# Reviewing an antibody Fv against a Micromonosporaceae thioredoxin

The site on this Micromonosporaceae thioredoxin poses a mixed chemical problem. A tryptophan and several prolines offer nonpolar surface, but arginines, a lysine and aspartates lie close by. A binder has to cover the greasy patch while accommodating charges of both signs.

Target sequence: MTLLAYFSAPWCAPCRKFGPLLTAEAQARGLSVQRFDVDRDARTSAQNGITSVPTVLVWRDGQVVDRFGQLPPAALRERLEAACGR

Starting Fv: VH: QVQLVQSGAEVKKPGSSVKVSCKASGGTSYSYLISWVRQAPGQGLEWMGGIYNVSDTANYAQKFQGRVTITADESTSTAYMELSSLRSEDTAVYYCARTDYSDDEMDPDIPPAMSIWGQGTTVTVSS VL: QSALTQPASVSASPGQSITISCTGTSSDVRDLDDVSWYQQHPGKAPKLLIFDDSKRPSGVSHRFSGSKSGNTASLTISGLQAEDEADYYCSSRIKEKTDVFGTGTKVTVL

All structures and binding outcomes here are computed, and none has been checked by experiment. Numbering runs sequentially along each chain. Binder residues carry VH or VL, and unprefixed residues belong to the target.

At the start, VH Y52, VH Y101, VL E96 and VL K97 surround W11. VH CDR-H1 and CDR-H2 meet the loop bearing D39 and R40, while VL aspartates face R16 and K17 on a helix. Each mutant is built on and compared with the incumbent, the best design so far.

## VH S31->G/E105->I and VL D53->T/K97->Q

Predicted affinity is essentially unchanged, and the starting design remains the incumbent. The mutant gives up the VH S31 hydrogen bond to R40, the VL D53 salt bridge to K17 and the VL K97 salt bridge to D39. In exchange, VH I105 packs against Y6, VH Y30 hydrogen-bonds to D37, and VL K68 no longer crowds the like-charged K17. These gains may offset the losses.

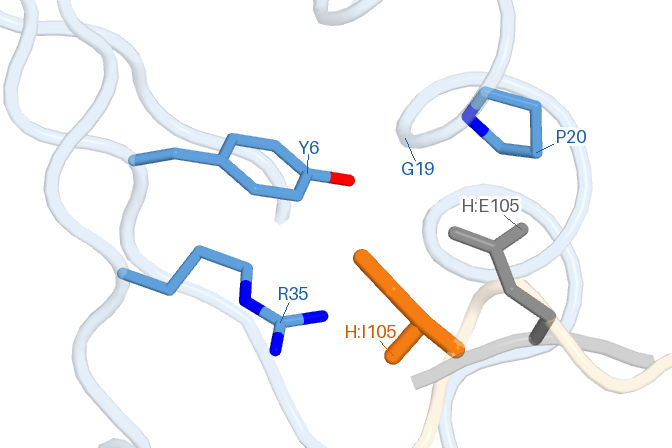
VH E105->I near Y6, P20 and R35, with the old side chain gray, the new one orange and target residues blue. In every panel, a dashed line is a polar contact in that particular model; the text follows the consensus of the predictions, so the two can differ.

## VH V54->P/S55->A/Y101->F

This mutant is predicted to bind worse and cannot be placed reliably on the target. In the incumbent, VH V54 and VH S55 rest against D39, the valine also reaches R40, and VH Y101 covers P10 and W11. Proline may distort CDR-H2, or the missing hydroxyls may matter.

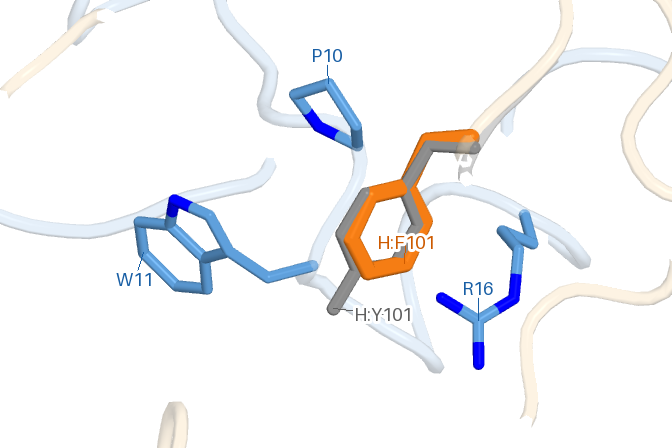
VH Y101->F beside P10, W11 and R16.

## VH Y30->I/Y52->H

Predicted affinity decreases sharply, and no dependable binding mode emerges. VH Y30 ordinarily lies against R40, and VH Y52 spans W11 and D39. Isoleucine lacks a flat aromatic face and histidine is smaller and more polar, so both patches plausibly lose cover.

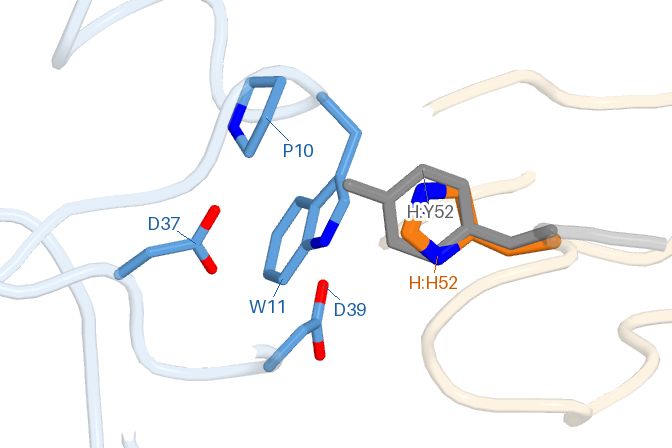
VH Y52->H near P10, W11, D37 and D39.

## VH S55->T/D56->G and VL R93->M/K97->R

The combination is predicted to be helpful and becomes the incumbent. VL R93 only grazes W11, whereas methionine packs against it, as suits a flexible nonpolar chain beside an indole. VL R97 stays on W11, though without the lysine's salt bridge to D39 in this model. VH T55 keeps the D39 contact, and VH position 56 has no lasting contact either way. Better coverage of W11 is a likely contributor, but no mutation is tested alone.

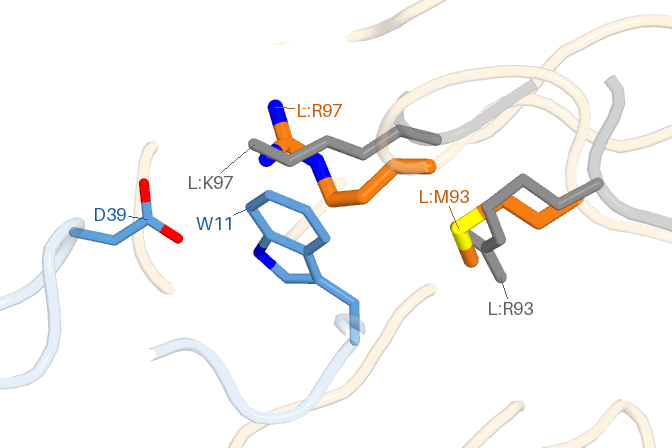
VL K97->R/R93->M with W11 and D39.

## VH Y101->G/E105->Y

The mutant is far inferior by the score, and its placement is uncertain. Glycine removes the ring that covers P10 and W11, while tyrosine cannot reproduce the salt bridge that VH E105 makes with R35 in the incumbent. CDR-H3 thus gives up both nonpolar packing and a charge pair.

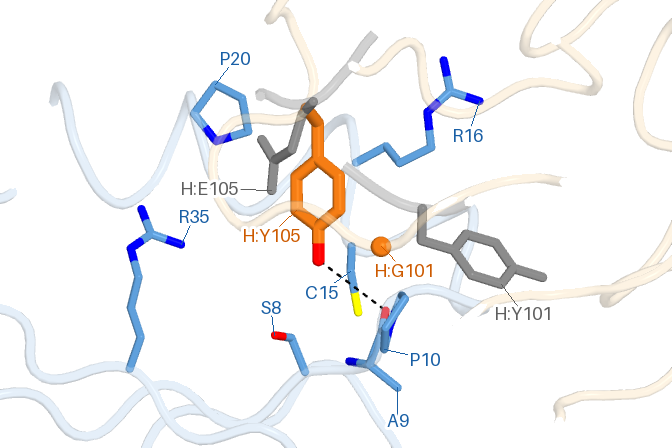
VH E105->Y/Y101->G near P10, R16, P20 and R35.

## VH Y52->F and VL D52->E

Although conservative, this pair is predicted to be harmful. VH F52 still packs against W11 and D39, and VL E52 preserves the aspartate's salt bridge to R16. The contacts do not explain the decline, though the tyrosine hydroxyl could be useful beside a charged residue such as D39.

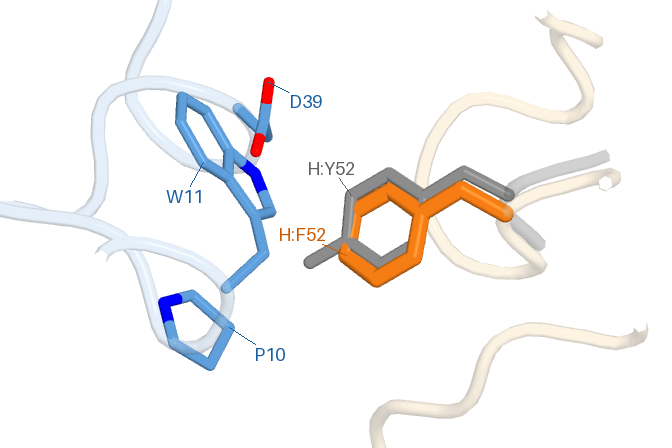
VH Y52->F beside P10, W11 and D39.

## VL D34->S/D52->E

These mutations are predicted to be harmless but bring no gain, so the incumbent stays. VL D34 packs against A13 and pairs with R16, while serine only brushes that helix. VL E52 maintains its own bridge to R16, which may be enough. Tolerance of glutamate here casts suspicion on VH Y52->F in the previous mutant, without proving it responsible.

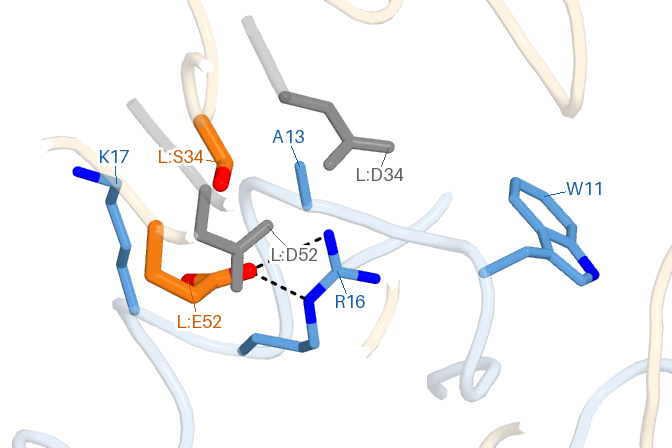
VL D34->S/D52->E facing A13, R16 and K17.

## VH V54->Q/Y101->W/P112->D and VL R97->V

Predicted binding is much worse, with no trustworthy arrangement of the complex. The mutations disturb VH V54 on D39 and R40, VH Y101 on P10 and W11, VH P112 on R16, and VL R97 on W11. Tryptophan may be too bulky, and losing proline may loosen CDR-H3, but the causes cannot be separated.

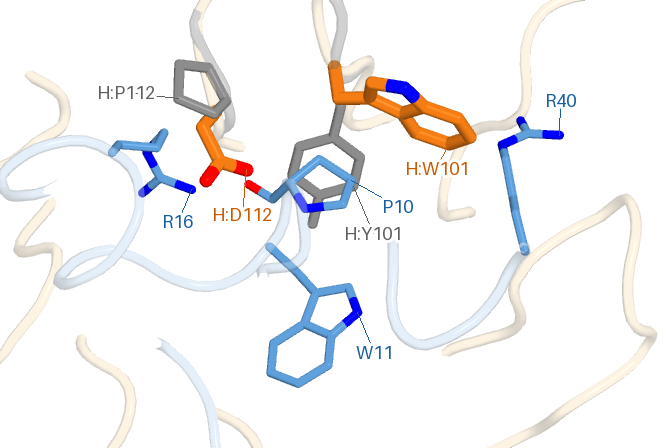
VH Y101->W/P112->D laid onto the incumbent's pose, near P10, W11, R16 and R40.

## VH S31->E/Y101->M/E105->M

A large decrease in predicted affinity follows, and the model cannot settle on a pose. The replaced residues supply a hydrogen bond to R40, a ring over P10 and W11, and a salt bridge to R35. Mutants lacking VH S31 and VH E105 need not suffer, as the first one shows, which points tentatively to methionine being a poor substitute for VH Y101.

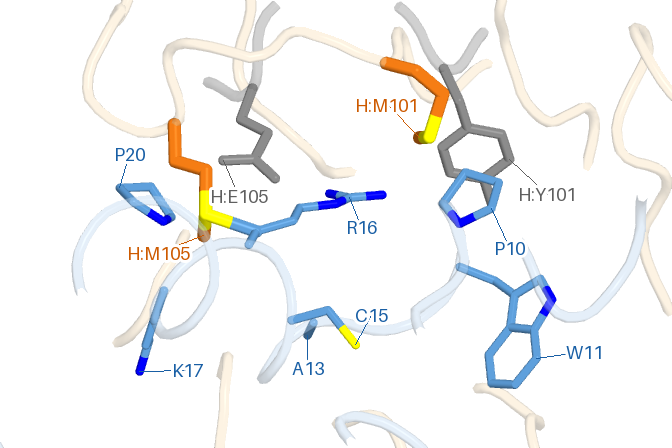
VH Y101->M/E105->M near P10, W11, R16 and P20.

## VH P108->T/I110->V

Predicted affinity increases, and this mutant takes over as the incumbent. Neither CDR-H3 position touches the target consistently, before or after. Elsewhere, VH Y30 gains a backbone hydrogen bond to R40. A subtle change in loop shape might improve the seating of the Fv, but the contacts reveal no direct cause.

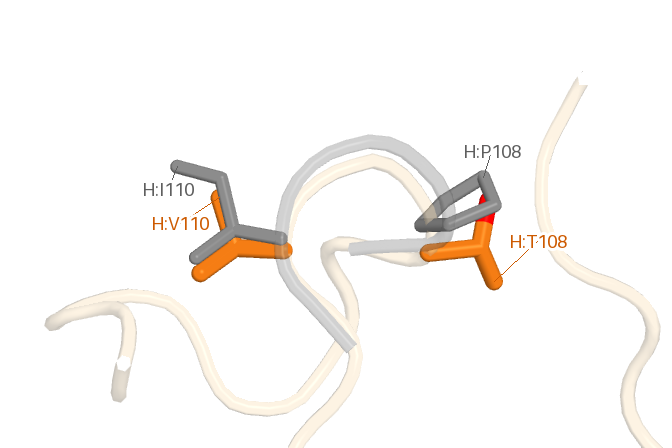
VH P108->T/I110->V, with no target residue close enough to be drawn.

## VH T55->D and VL D34->E/D52->T/R97->F

This set is predicted to bind worse. VH D55 loses contact with D39, perhaps through charge repulsion. VL T52 drops the bridge to R16, although VL E34 forms one while staying on A13. VL F97 packs against W11 but cannot pair with D39, as VL R97 does in the current incumbent.

The pose also shifts. VH Y52 gains hydrogen bonds to W11 and D39, and VH D103 pairs with R40, but R40 loses its hydrogen bonds to VH Y30 and VH S31 and its packing with VH V54. The new polar contacts apparently do not repay those losses.

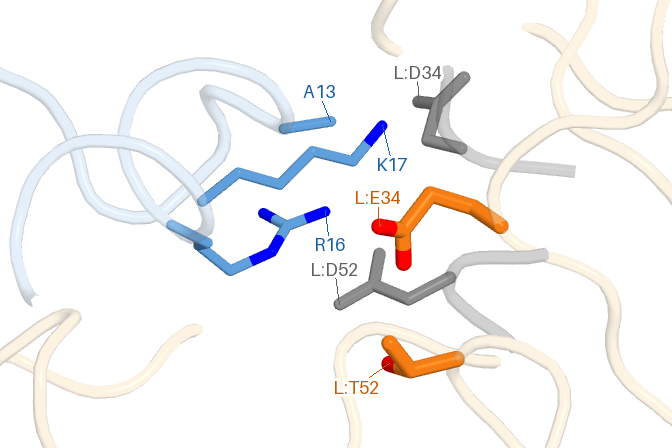
VL D34->E/D52->T near A13, R16 and K17.

## VH Y30->V/V54->T

The pair is inferior by the score. VH V30 no longer engages the target, so the backbone hydrogen bond to R40 disappears. VH T54, similar in shape to valine, still packs against D39 and R40. The visible loss is at VH position 30, though the added polarity of threonine could also cost something.

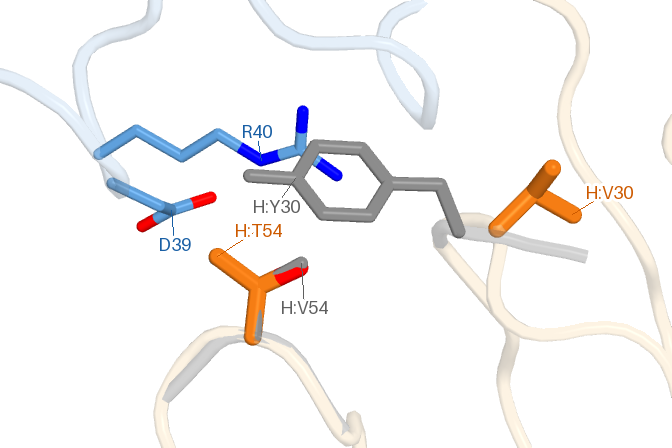
VH V54->T/Y30->V beside D39 and R40.

## VH P112->G and VL M93->I

These mutations are predicted to be very harmful. Glycine abandons the packing of VH P112 against R16, and the shorter, branched VL I93 scarcely reaches W11. The salt bridges from VL D52 to R16 and VL D53 to K17 vanish too, suggesting that this packing helps hold VL against the helix.

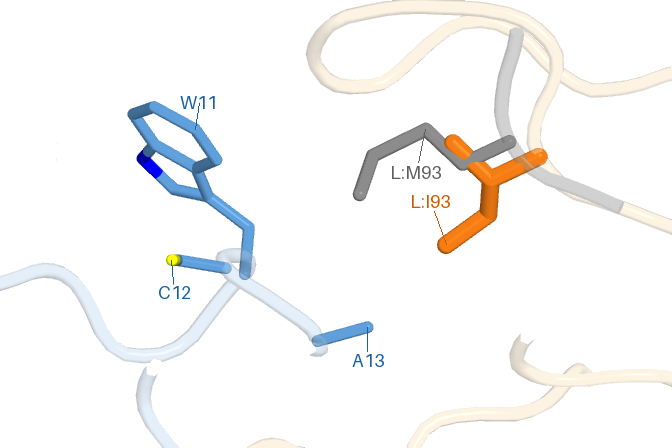
VL M93->I near W11, C12 and A13.

## VH Y52->R and VL D33->F/D52->T/E96->G

The mutant is predicted to bind far worse and has no credible docked position. It strips the tyrosine ring and the VL E96 side chain from around W11, and removes the acids pairing with K17 (VL D33) and R16 (VL D52). Any relief of the repulsion between VL E96 and D39 seems insufficient.

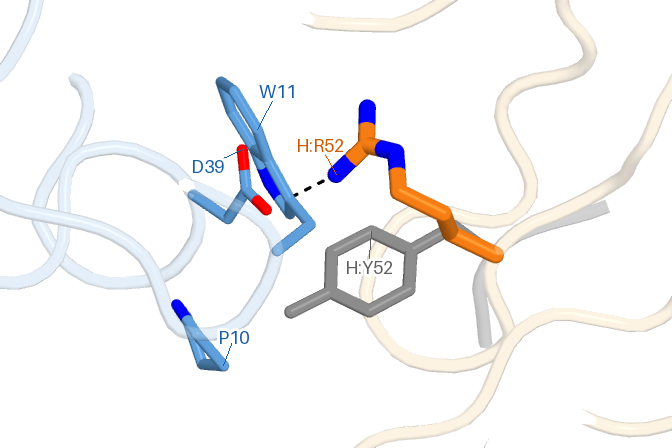
VH Y52->R near P10, W11 and D39.

## VH Y30->K/V54->R/Y101->F/E105->D

Predicted affinity decreases steeply. VH K30 loses contact with R40, and VH R54 packs against that arginine, bringing like charges together. The VH S31 hydrogen bond to R40 and the VL D52 bridge to R16 also go. VH F101 still covers P10 and W11, while VH D105 keeps the R35 bridge but no longer packs on P20. Added positive charge near R40 is a plausible culprit.

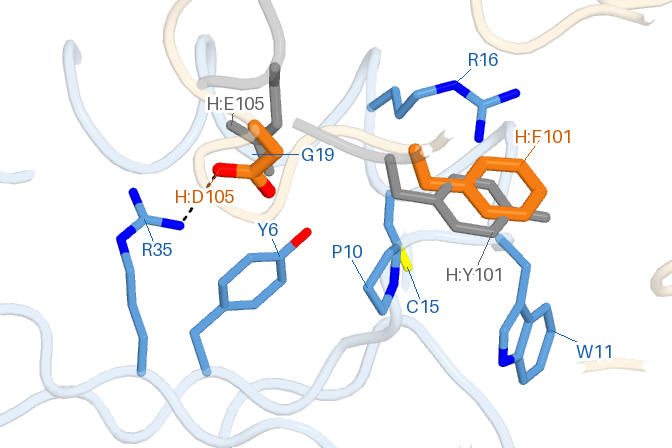
VH E105->D/Y101->F near P10, W11, R16 and R35.

## VH Y30->K and VL M93->F

This mutant is predicted to bind worse. VH K30 retains the backbone hydrogen bond to R40 here, so that bond does not strictly require tyrosine. VL F93 extends the packing from W11 to A13 and P14, yet the VL D52 bridge to R16 is lost. The larger ring may nudge VL out of position, or lysine may be unwelcome near R40.

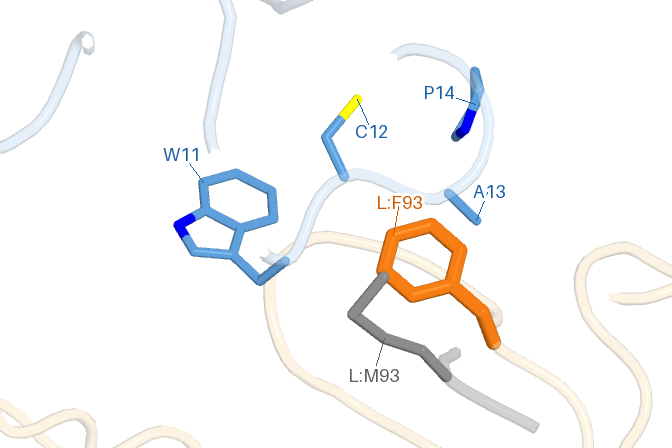
VL M93->F beside W11, A13 and P14.

## VH S29->F and VL K95->R/D99->Y

The mutant is superior by the score and becomes the incumbent. None of these CDR-H1 and CDR-L3 positions holds a steady target contact in either design, so contacts leave the gain unexplained. The new side chains may support neighboring loop residues that do touch the target.

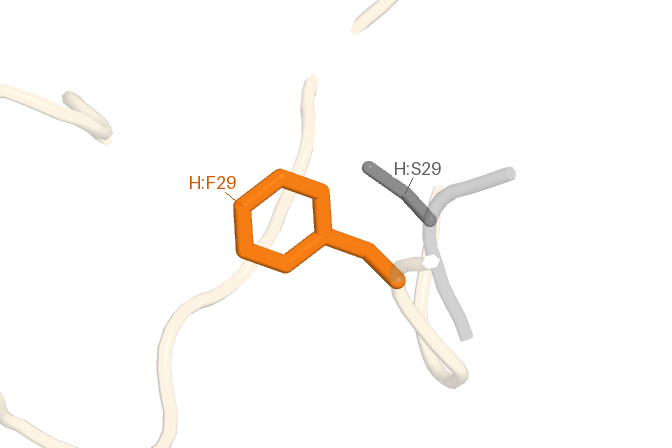
VH S29->F, with no target residue near enough to be shown.

## The resulting design and what the target wants

The best design carries VH S29->F/S55->T/D56->G/P108->T/I110->V and VL R93->M/K95->R/K97->R/D99->Y. It is predicted to bind far better than the start, with a confidently modelled interface.

Final Fv: VH: QVQLVQSGAEVKKPGSSVKVSCKASGGTFYSYLISWVRQAPGQGLEWMGGIYNVTGTANYAQKFQGRVTITADESTSTAYMELSSLRSEDTAVYYCARTDYSDDEMDTDVPPAMSIWGQGTTVTVSS VL: QSALTQPASVSASPGQSITISCTGTSSDVRDLDDVSWYQQHPGKAPKLLIFDDSKRPSGVSHRFSGSKSGNTASLTISGLQAEDEADYYCSSMIRERTYVFGTGTKVTVL

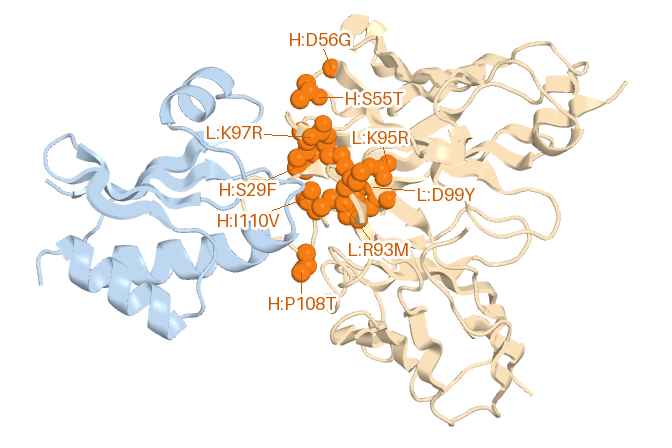
The final complex, with the target pale blue, the binder pale orange and side chains that differ from the start as orange spheres.

The predictions favor enclosing W11, with tyrosines at VH 52 and VH 101 and the long side chains of VL E96 and VL R97, the latter also pairing with D39. Methionine is the favored residue at VL 93, although its W11 contact is not evident in the final model. Every mutant that replaces either tyrosine fares worse, always alongside other mutations.

At D39 and R40, the predictions favor uncharged partners: VH Y30, a hydrogen-bonding VH S31, and compact VH V54 and VH T55. The basic residues suit acids, with VL D52 or glutamate at R16, VL D53 at K17 and VH E105 at R35, while VH P112 packs against R16. Some charge pairs appear dispensable, including that of VL D34, but losing the bridge from VL position 52 consistently accompanies poorer predicted binding.

The modelled results argue against positive charge near R40, an acid facing D39, and glycine in place of packing residues in CDR-H3. They also favor exploring loop positions just outside the contact surface, where mutations can improve predicted affinity while leaving the main contacts intact.